The target is a metal-binding protein from Natrialbaceae, possibly a single domain of it.

Target sequence: MRRDELINLHALLREIRGAMADRGDVHPEAFAAYDHQRTRPMHVHRAKRDHKRAVRLLLWGIVRSITVETEVPAPRQ

Starting binder sequence: MSEFEKQLKEFAERYKGYSLDELVELIVDKIGSIVPAIGLPPSAFSESTREILRELAREVLEEIIEEMKNAQ

Backbone model:
């Protein structure tokens, strides 16, 4: 996995987070760790490990938010 | 019990019986459904991007599962 591929994924996941937030589908505390670290997709000179850590924290928040925002099948309608 | 622990328990119960690979695919598919909804081109979610996402989502899910074990 190359650094430029991680940067592209990092940027995509920030857009995904934004879209989920616009729908009210995020748990804001789930992204606290991501928001605390300073690596952003535009920081193309930062190390691969910095971008990988940022991506993992962003995914962590997205996965936690999916558990809150997943539609529960109604047992009856 | 903390709010995080409640969410992990609900996640585990909701997806009980799913393999790790099935959970990974659910995450990848959810993200993939949002890409066109926000006007991003198909190239933003290429097959190579999906493969990288699967790899990292698996790592994240493994960490979440380990966190649930340690929270007990």
């Amino acid at each position: 996995m190359r650094r430029d591929e991680l940067i592209n994924l990092h940027a995509l996941l920030r857009e995904i987070r934004g879209a989920m937030a616009d729908r009210g589908d995020v748990h804001p505390e789930a992204f606290a760790a991501y928001d605390h670290q300073r690596t952003r997709p535009m920081h193309v000179h930062r190390a691969k490990r910095d971008h990988k850590r940022a991506v993992r924290l962003l995914l962590w928040g997205i996965v936690r938010s999916i558990t809150v925002e997943t539609e529960v099948p109604a047992p009856r309608q | 019990m903390s709010e995080f622990e409640k969410q992990l328990k609900e996640f585990a119960e909701r997806y009980k019986g799913y393999s790790l690979d099935e959970l990974v695919e659910l995450i990848v598919d959810k993200i993939g459904s949002i890409v066109p909804a926000i006007g991003l081109p198909p190239s933003a979610f290429s097959e190579s991007t999906r493969e990288i996402l699967r790899e990292l989502a698996r790592e994240v899910l493994e960490e979440i599962i380990e966190e649930m074990k340690n929270a007990q």

All structures and effects on binding described here are computational predictions, not measurements.

Design 1 introduces Arg14Gln, Leu40Met and Ile64Val into the starting binder, and the predicted effect is negative. Met40 improves loop packing against target Leu12 and Glu15, but Gln14 only grazes target Thr67, and the shorter Val64 keeps target Trp60 while losing Val63. Thinner hydrophobic packing from binder helix 3 may outweigh the gain. The starting binder remains the running best.

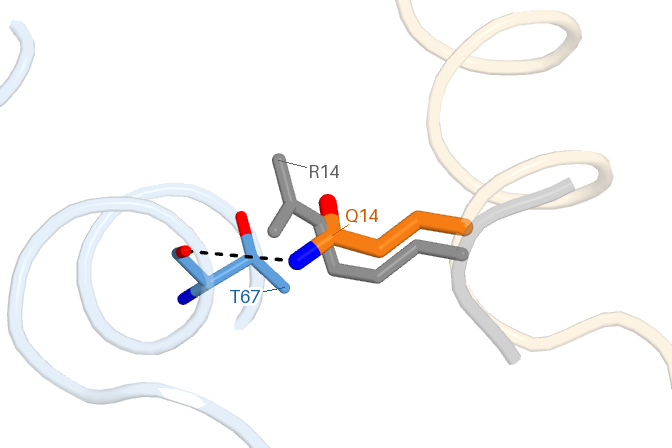
Arg14Gln near target Thr67, with the old binder laid onto the new pose (old side chain gray, new orange, target residues blue). Only one of the repeated predictions is pictured each time, with dashes for its possible hydrogen bonds; a bond that most other predictions lack is treated as absent in the text.

Design 2 combines Phe11Leu, Lys30Gln and Ile31Gln, with a strongly negative predicted effect. No reliable complex is obtained. Originally, binder Phe11 meets target Thr67, Lys30 meets Ile66, and Ile31 lies against Ile16 and Ile62. A polar amide between two isoleucines is a plausible cause, although the mutations are not separated.

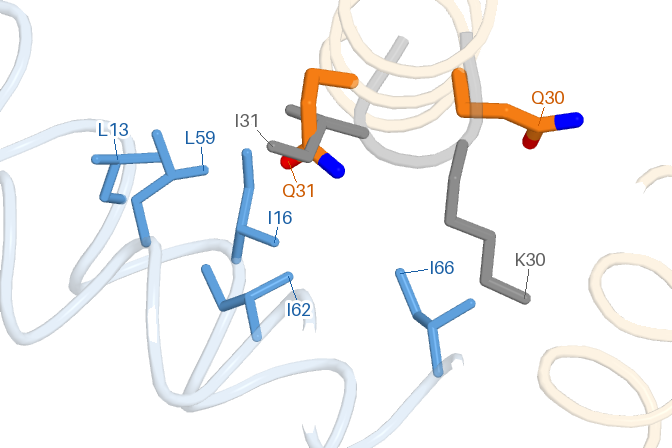
Ile31Gln and Lys30Gln with target Leu13, Ile16, Leu59, Ile62 and Ile66.

For design 3, Tyr15Thr with Leu53Met, the predicted effect is negative. Binder position 15 has no persistent target contact before or after. In helix 3, Leu53 bridges target Leu9 and Leu59, whereas Met53 holds only Leu9, suggesting that the branched side chain fits better.

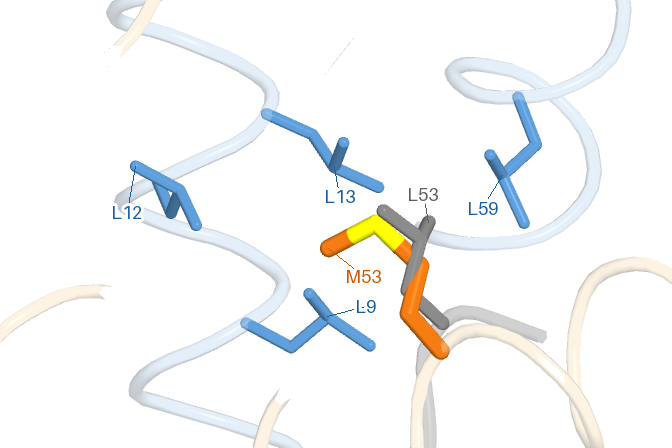
Leu53Met with target Leu9, Leu12, Leu13 and Leu59.

Design 4 carries Gln7Glu and Ala71Leu and is predicted to be essentially neutral. In binder helix 1, Glu7 trades a hydrogen bond to target His27 and packing against His27 and Val68 for a salt bridge to Arg64, apparently an even exchange. Binder position 71 stays clear of the target. Neither mutation is kept.

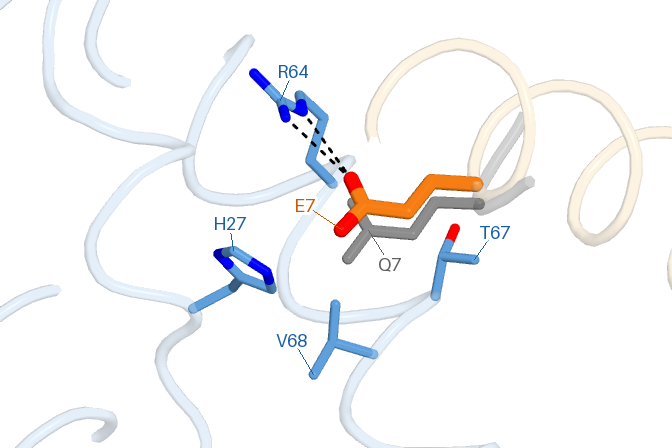
Gln7Glu with target His27, Arg64, Thr67 and Val68.

Lys30Tyr, Ala44Val and Phe45Met, in design 5, together make little predicted difference. The ring of binder Tyr30 extends contact from target Ile66 to Met20 and Ile62, but binder Ile27 loses Ile66 and Ile34 loses Met20. In the loop, Val44 and Met45 only brush target Leu12, against which Phe45 packs fully. Gains and losses seem to cancel, and the running best is unchanged.

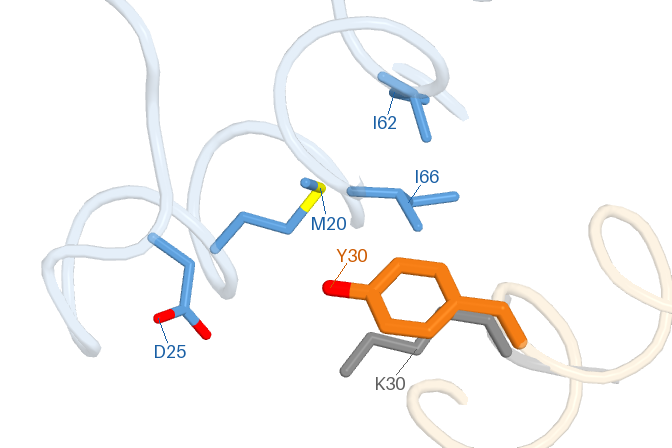
Lys30Tyr with target Met20, Asp25, Ile62 and Ile66.

Design 6 pairs Phe11Tyr with Ile38Val and has a negative predicted effect. Tyr11 still rests against target Thr67, and Val38 against target Glu15 and Ala19. The unchanged partners leave the result unexplained.

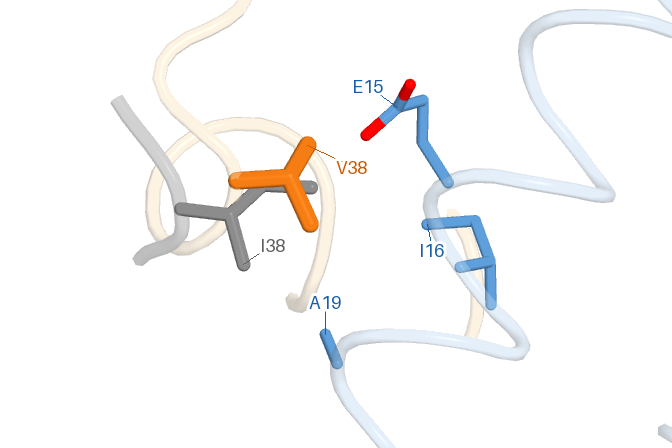
Ile38Val with target Glu15, Ile16 and Ala19.

With Ala44Asn, Phe45Trp and Glu59Gly, design 7 is also predicted to be negative. Trp45 retains target Leu12, but Asn44 loses a marginal contact with it, and binder Leu53 leaves target Leu9. Gly59 removes the salt bridge to target Arg56 and may also loosen binder helix 3, since glycine favors helices poorly.

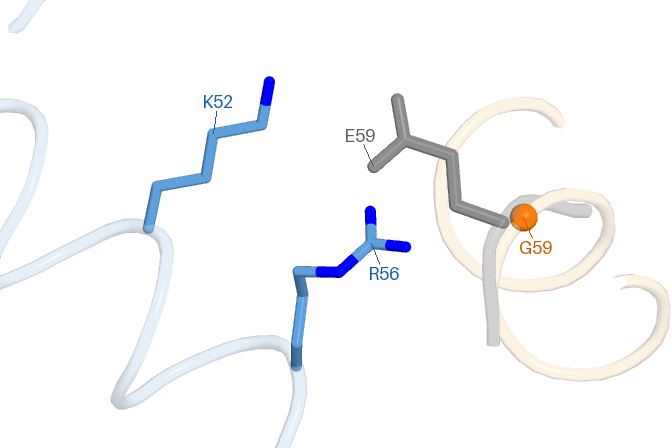
Glu59Gly with target Lys52 and Arg56.

Design 8 makes Arg14Ile and Ile34Val, and its predicted effect is negative. Ile14 turns glancing contacts into packing against target Thr67 and Glu71. However, Val34 in helix 2 reaches only target Ile16, giving up Met20, and binder helix 3 loses contacts with target Glu5, Leu9 and Lys52. These dispersed losses may reflect a shift in how the binder sits.

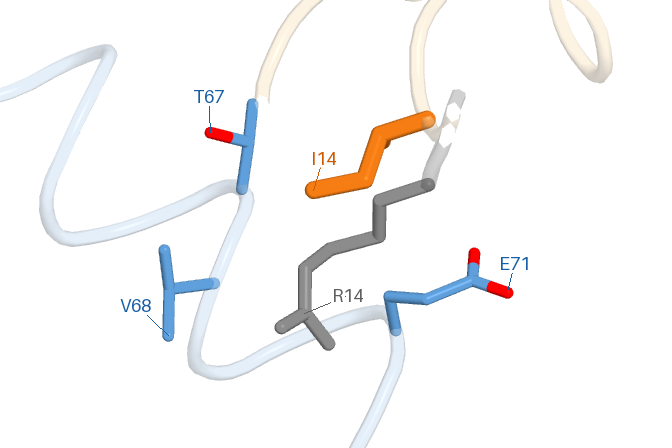
Arg14Ile with target Thr67, Val68 and Glu71, with the old binder laid onto the new pose.

Design 9 introduces Phe11Met, Arg14Lys and Thr49Ile, and the predicted effect is positive. Met11 preserves packing against target Thr67, while Lys14 hydrogen-bonds to that residue's backbone, which Arg14 only skims. Ile49, in helix 3, replaces faint contacts with packing against target Glu5 and Leu9, and binder Ser48 gains a hydrogen bond to Glu5. Better anchoring of both helices probably contributes. This design becomes the running best.

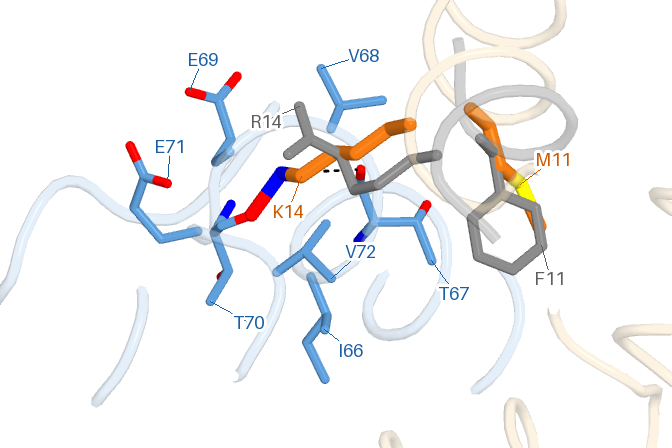
Arg14Lys and Phe11Met with target residues Ile66 to Val72, including Thr67.

Design 10 adds Gln7Ser and Ile31Gln to it, with a strongly negative predicted effect. Again the complex cannot be modelled reliably. In the running best, Gln7 hydrogen-bonds to target His27 and Arg64, and Ile31 lies against target Ile16. Ile31Gln is shared with design 2, which strengthens the inference that this position must be hydrophobic, though serine's short reach may also matter.

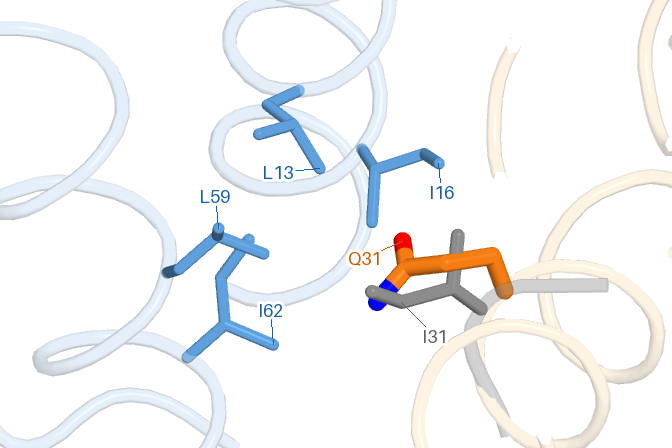
Ile31Gln with target Leu13, Ile16, Leu59 and Ile62.

The predicted effect of design 11, Glu3Gln with Phe45Met, is positive. Replacing Glu3 removes a negative charge near target Glu29, and both binder Gln3 and Gln7 now hydrogen-bond to that residue. Met45 has less contact with target Leu12 than Phe45, so relief of charge repulsion is the likelier explanation. Both mutations enter the running best.

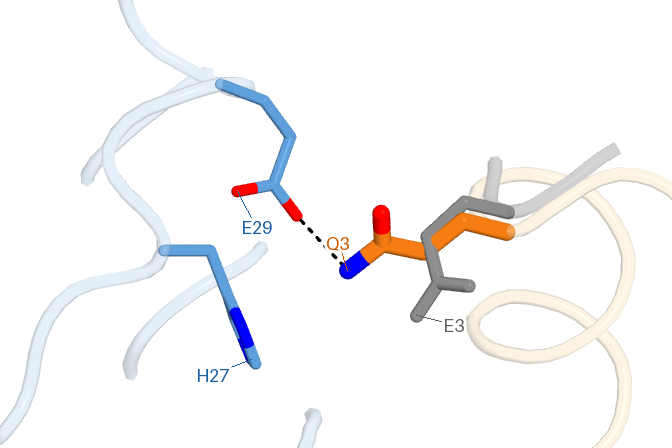
Glu3Gln with target His27 and Glu29.

Design 12, Ala12Gly with Val35Ala, shows no appreciable predicted effect. Binder position 12 makes no lasting target contact, and position 35 only skirts target Leu12 and Ile16 with either side chain. Binder Ile31 loses target Ile62 without evident cost. The mutations are not retained.

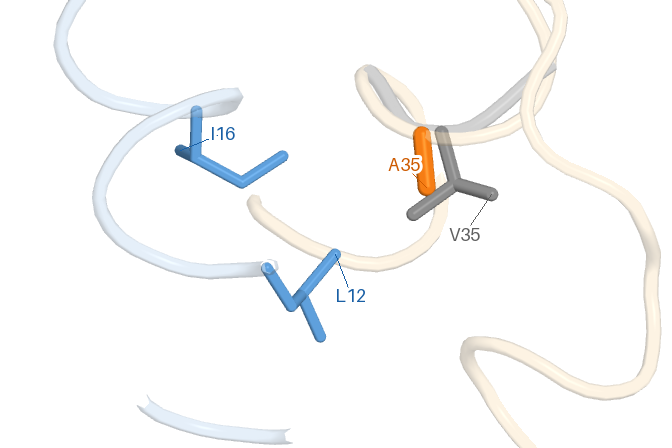
Val35Ala with target Leu12 and Ile16.

Design 13 combines Phe4Leu, Ile34Arg and Val35Ala, and the predicted effect is strongly negative. Leu4 keeps target Trp60 and Arg64, while Ala35 loses its weak contacts. Arg34 keeps target Ile16 and Met20, reaches Ile66 and forms a salt bridge with Glu69, but both hydrogen bonds to target Glu29 disappear. Since Val35Ala is tolerated in design 12, the cost more likely comes from placing a charge against a hydrophobic patch or removing the aromatic ring beside Trp60.

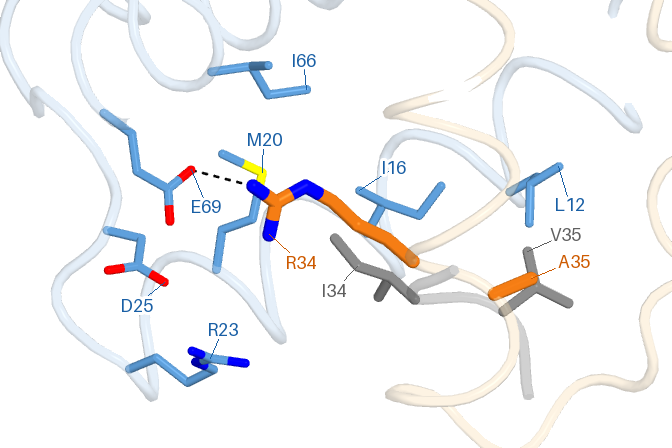
Ile34Arg and Val35Ala with target Leu12, Ile16, Met20, Arg23, Asp25, Ile66 and Glu69.

In design 14, Gln7Asp and Ile52Val give a positive predicted effect. Asp7 gives up target Glu29 and Val68 but forms a salt bridge with Arg64 and a hydrogen bond to His27, a combination Glu7 lacks in design 4. Binder Lys14 and Tyr15 both hydrogen-bond to target Thr67, although the bonds from binder Gln3 and Ser48 are lost. Val52 keeps target Met1, Glu5 and Leu9, so the benefit probably arises in helix 1. This design is the new running best.

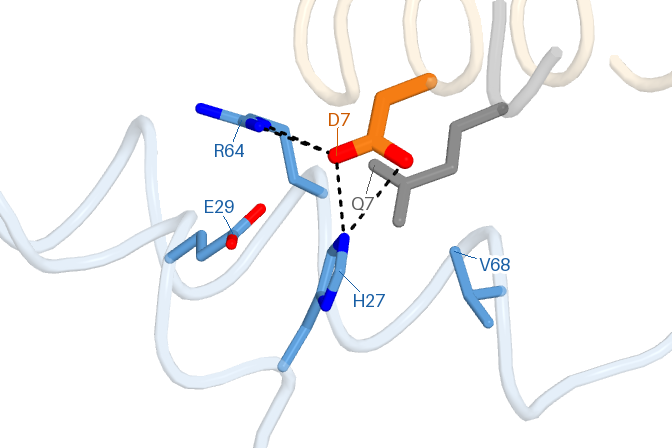
Gln7Asp with target His27, Glu29, Arg64 and Val68.

Design 15 carries Ile38Leu and Glu55Tyr, whose joint predicted effect is negative. Leu38 adds target Ile16 to Glu15 and Ala19, and Tyr55 meets target Met1 as Glu55 does. Binder Met45 loses target Leu12, but the contacts offer no clear explanation.

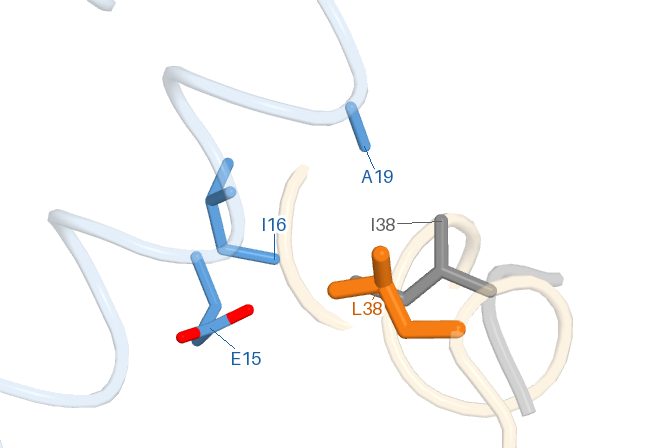
Ile38Leu with target Glu15, Ile16 and Ala19.

For Lys30Ala and Glu67Ala, in design 16, the predicted effect is strongly negative. Ala30 still touches target Ile66, whereas Ala67 no longer reaches target Trp60. That Trp60 contact also lapses in designs 4 and 9 without a net penalty, so it hardly explains so large a drop. Losing the length or charge of either side chain may matter.

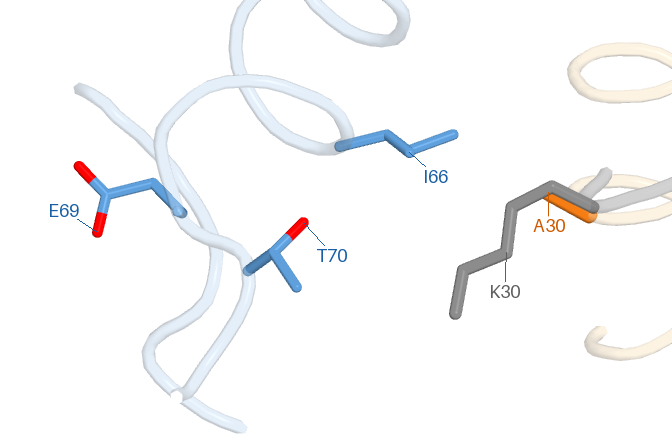
Lys30Ala with target Ile66, Glu69 and Thr70.

Design 14 is the best overall, with a confidently modelled interface and predicted binding far better than that of the starting binder. It carries Glu3Gln, Gln7Asp, Phe11Met, Arg14Lys, Phe45Met, Thr49Ile and Ile52Val.

Final binder sequence: MSQFEKDLKEMAEKYKGYSLDELVELIVDKIGSIVPAIGLPPSAMSESIREVLRELAREVLEEIIEEMKNAQ

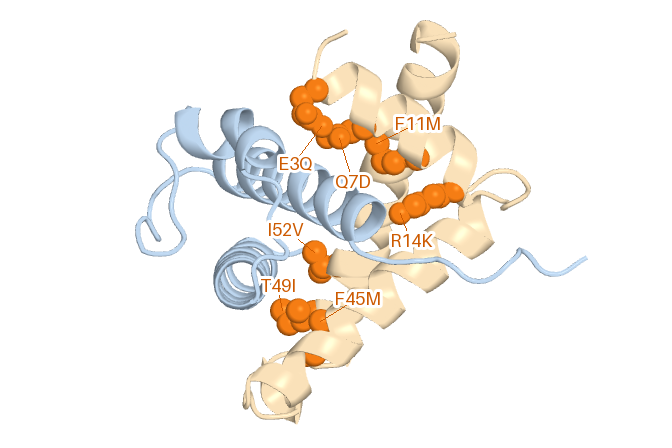
The final complex, with the target pale blue, the binder pale orange and side chains that differ from the start as orange spheres.

The predictions favor a hydrophobic center with matched polar groups around it, although no mutation is tested alone. In binder helix 2, Ile31 covers target Leu13, Ile16 and Ile62, Ile34 covers Ile16 and Met20, and Ile38 meets Glu15 and Ala19. A long side chain at binder position 30 lies along target Ile66. In helix 3, the aliphatic residues Ile49, Val52, Leu53, Val60 and Ile64 span target Leu9, Leu59, Trp60 and Val63, while binder Glu59 and Glu63 pair with target Arg56.

In helix 1, the predictions favor a neutral amide at position 3 near target Glu29, phenylalanine at 4 against Trp60, and aspartate at 7 between His27 and Arg64. Binder Met11, Lys14 and Tyr15 surround target Thr67, the latter two with hydrogen bonds. The changes most worth avoiding appear to be polar or charged residues at binder positions 31 and 34, loss of the acid at 59, and trimming both 30 and 67 to alanine. Designs that reshape the aliphatic side chains at binder positions 34, 38, 53 or 64 also fare worse, even when the replacement is conservative.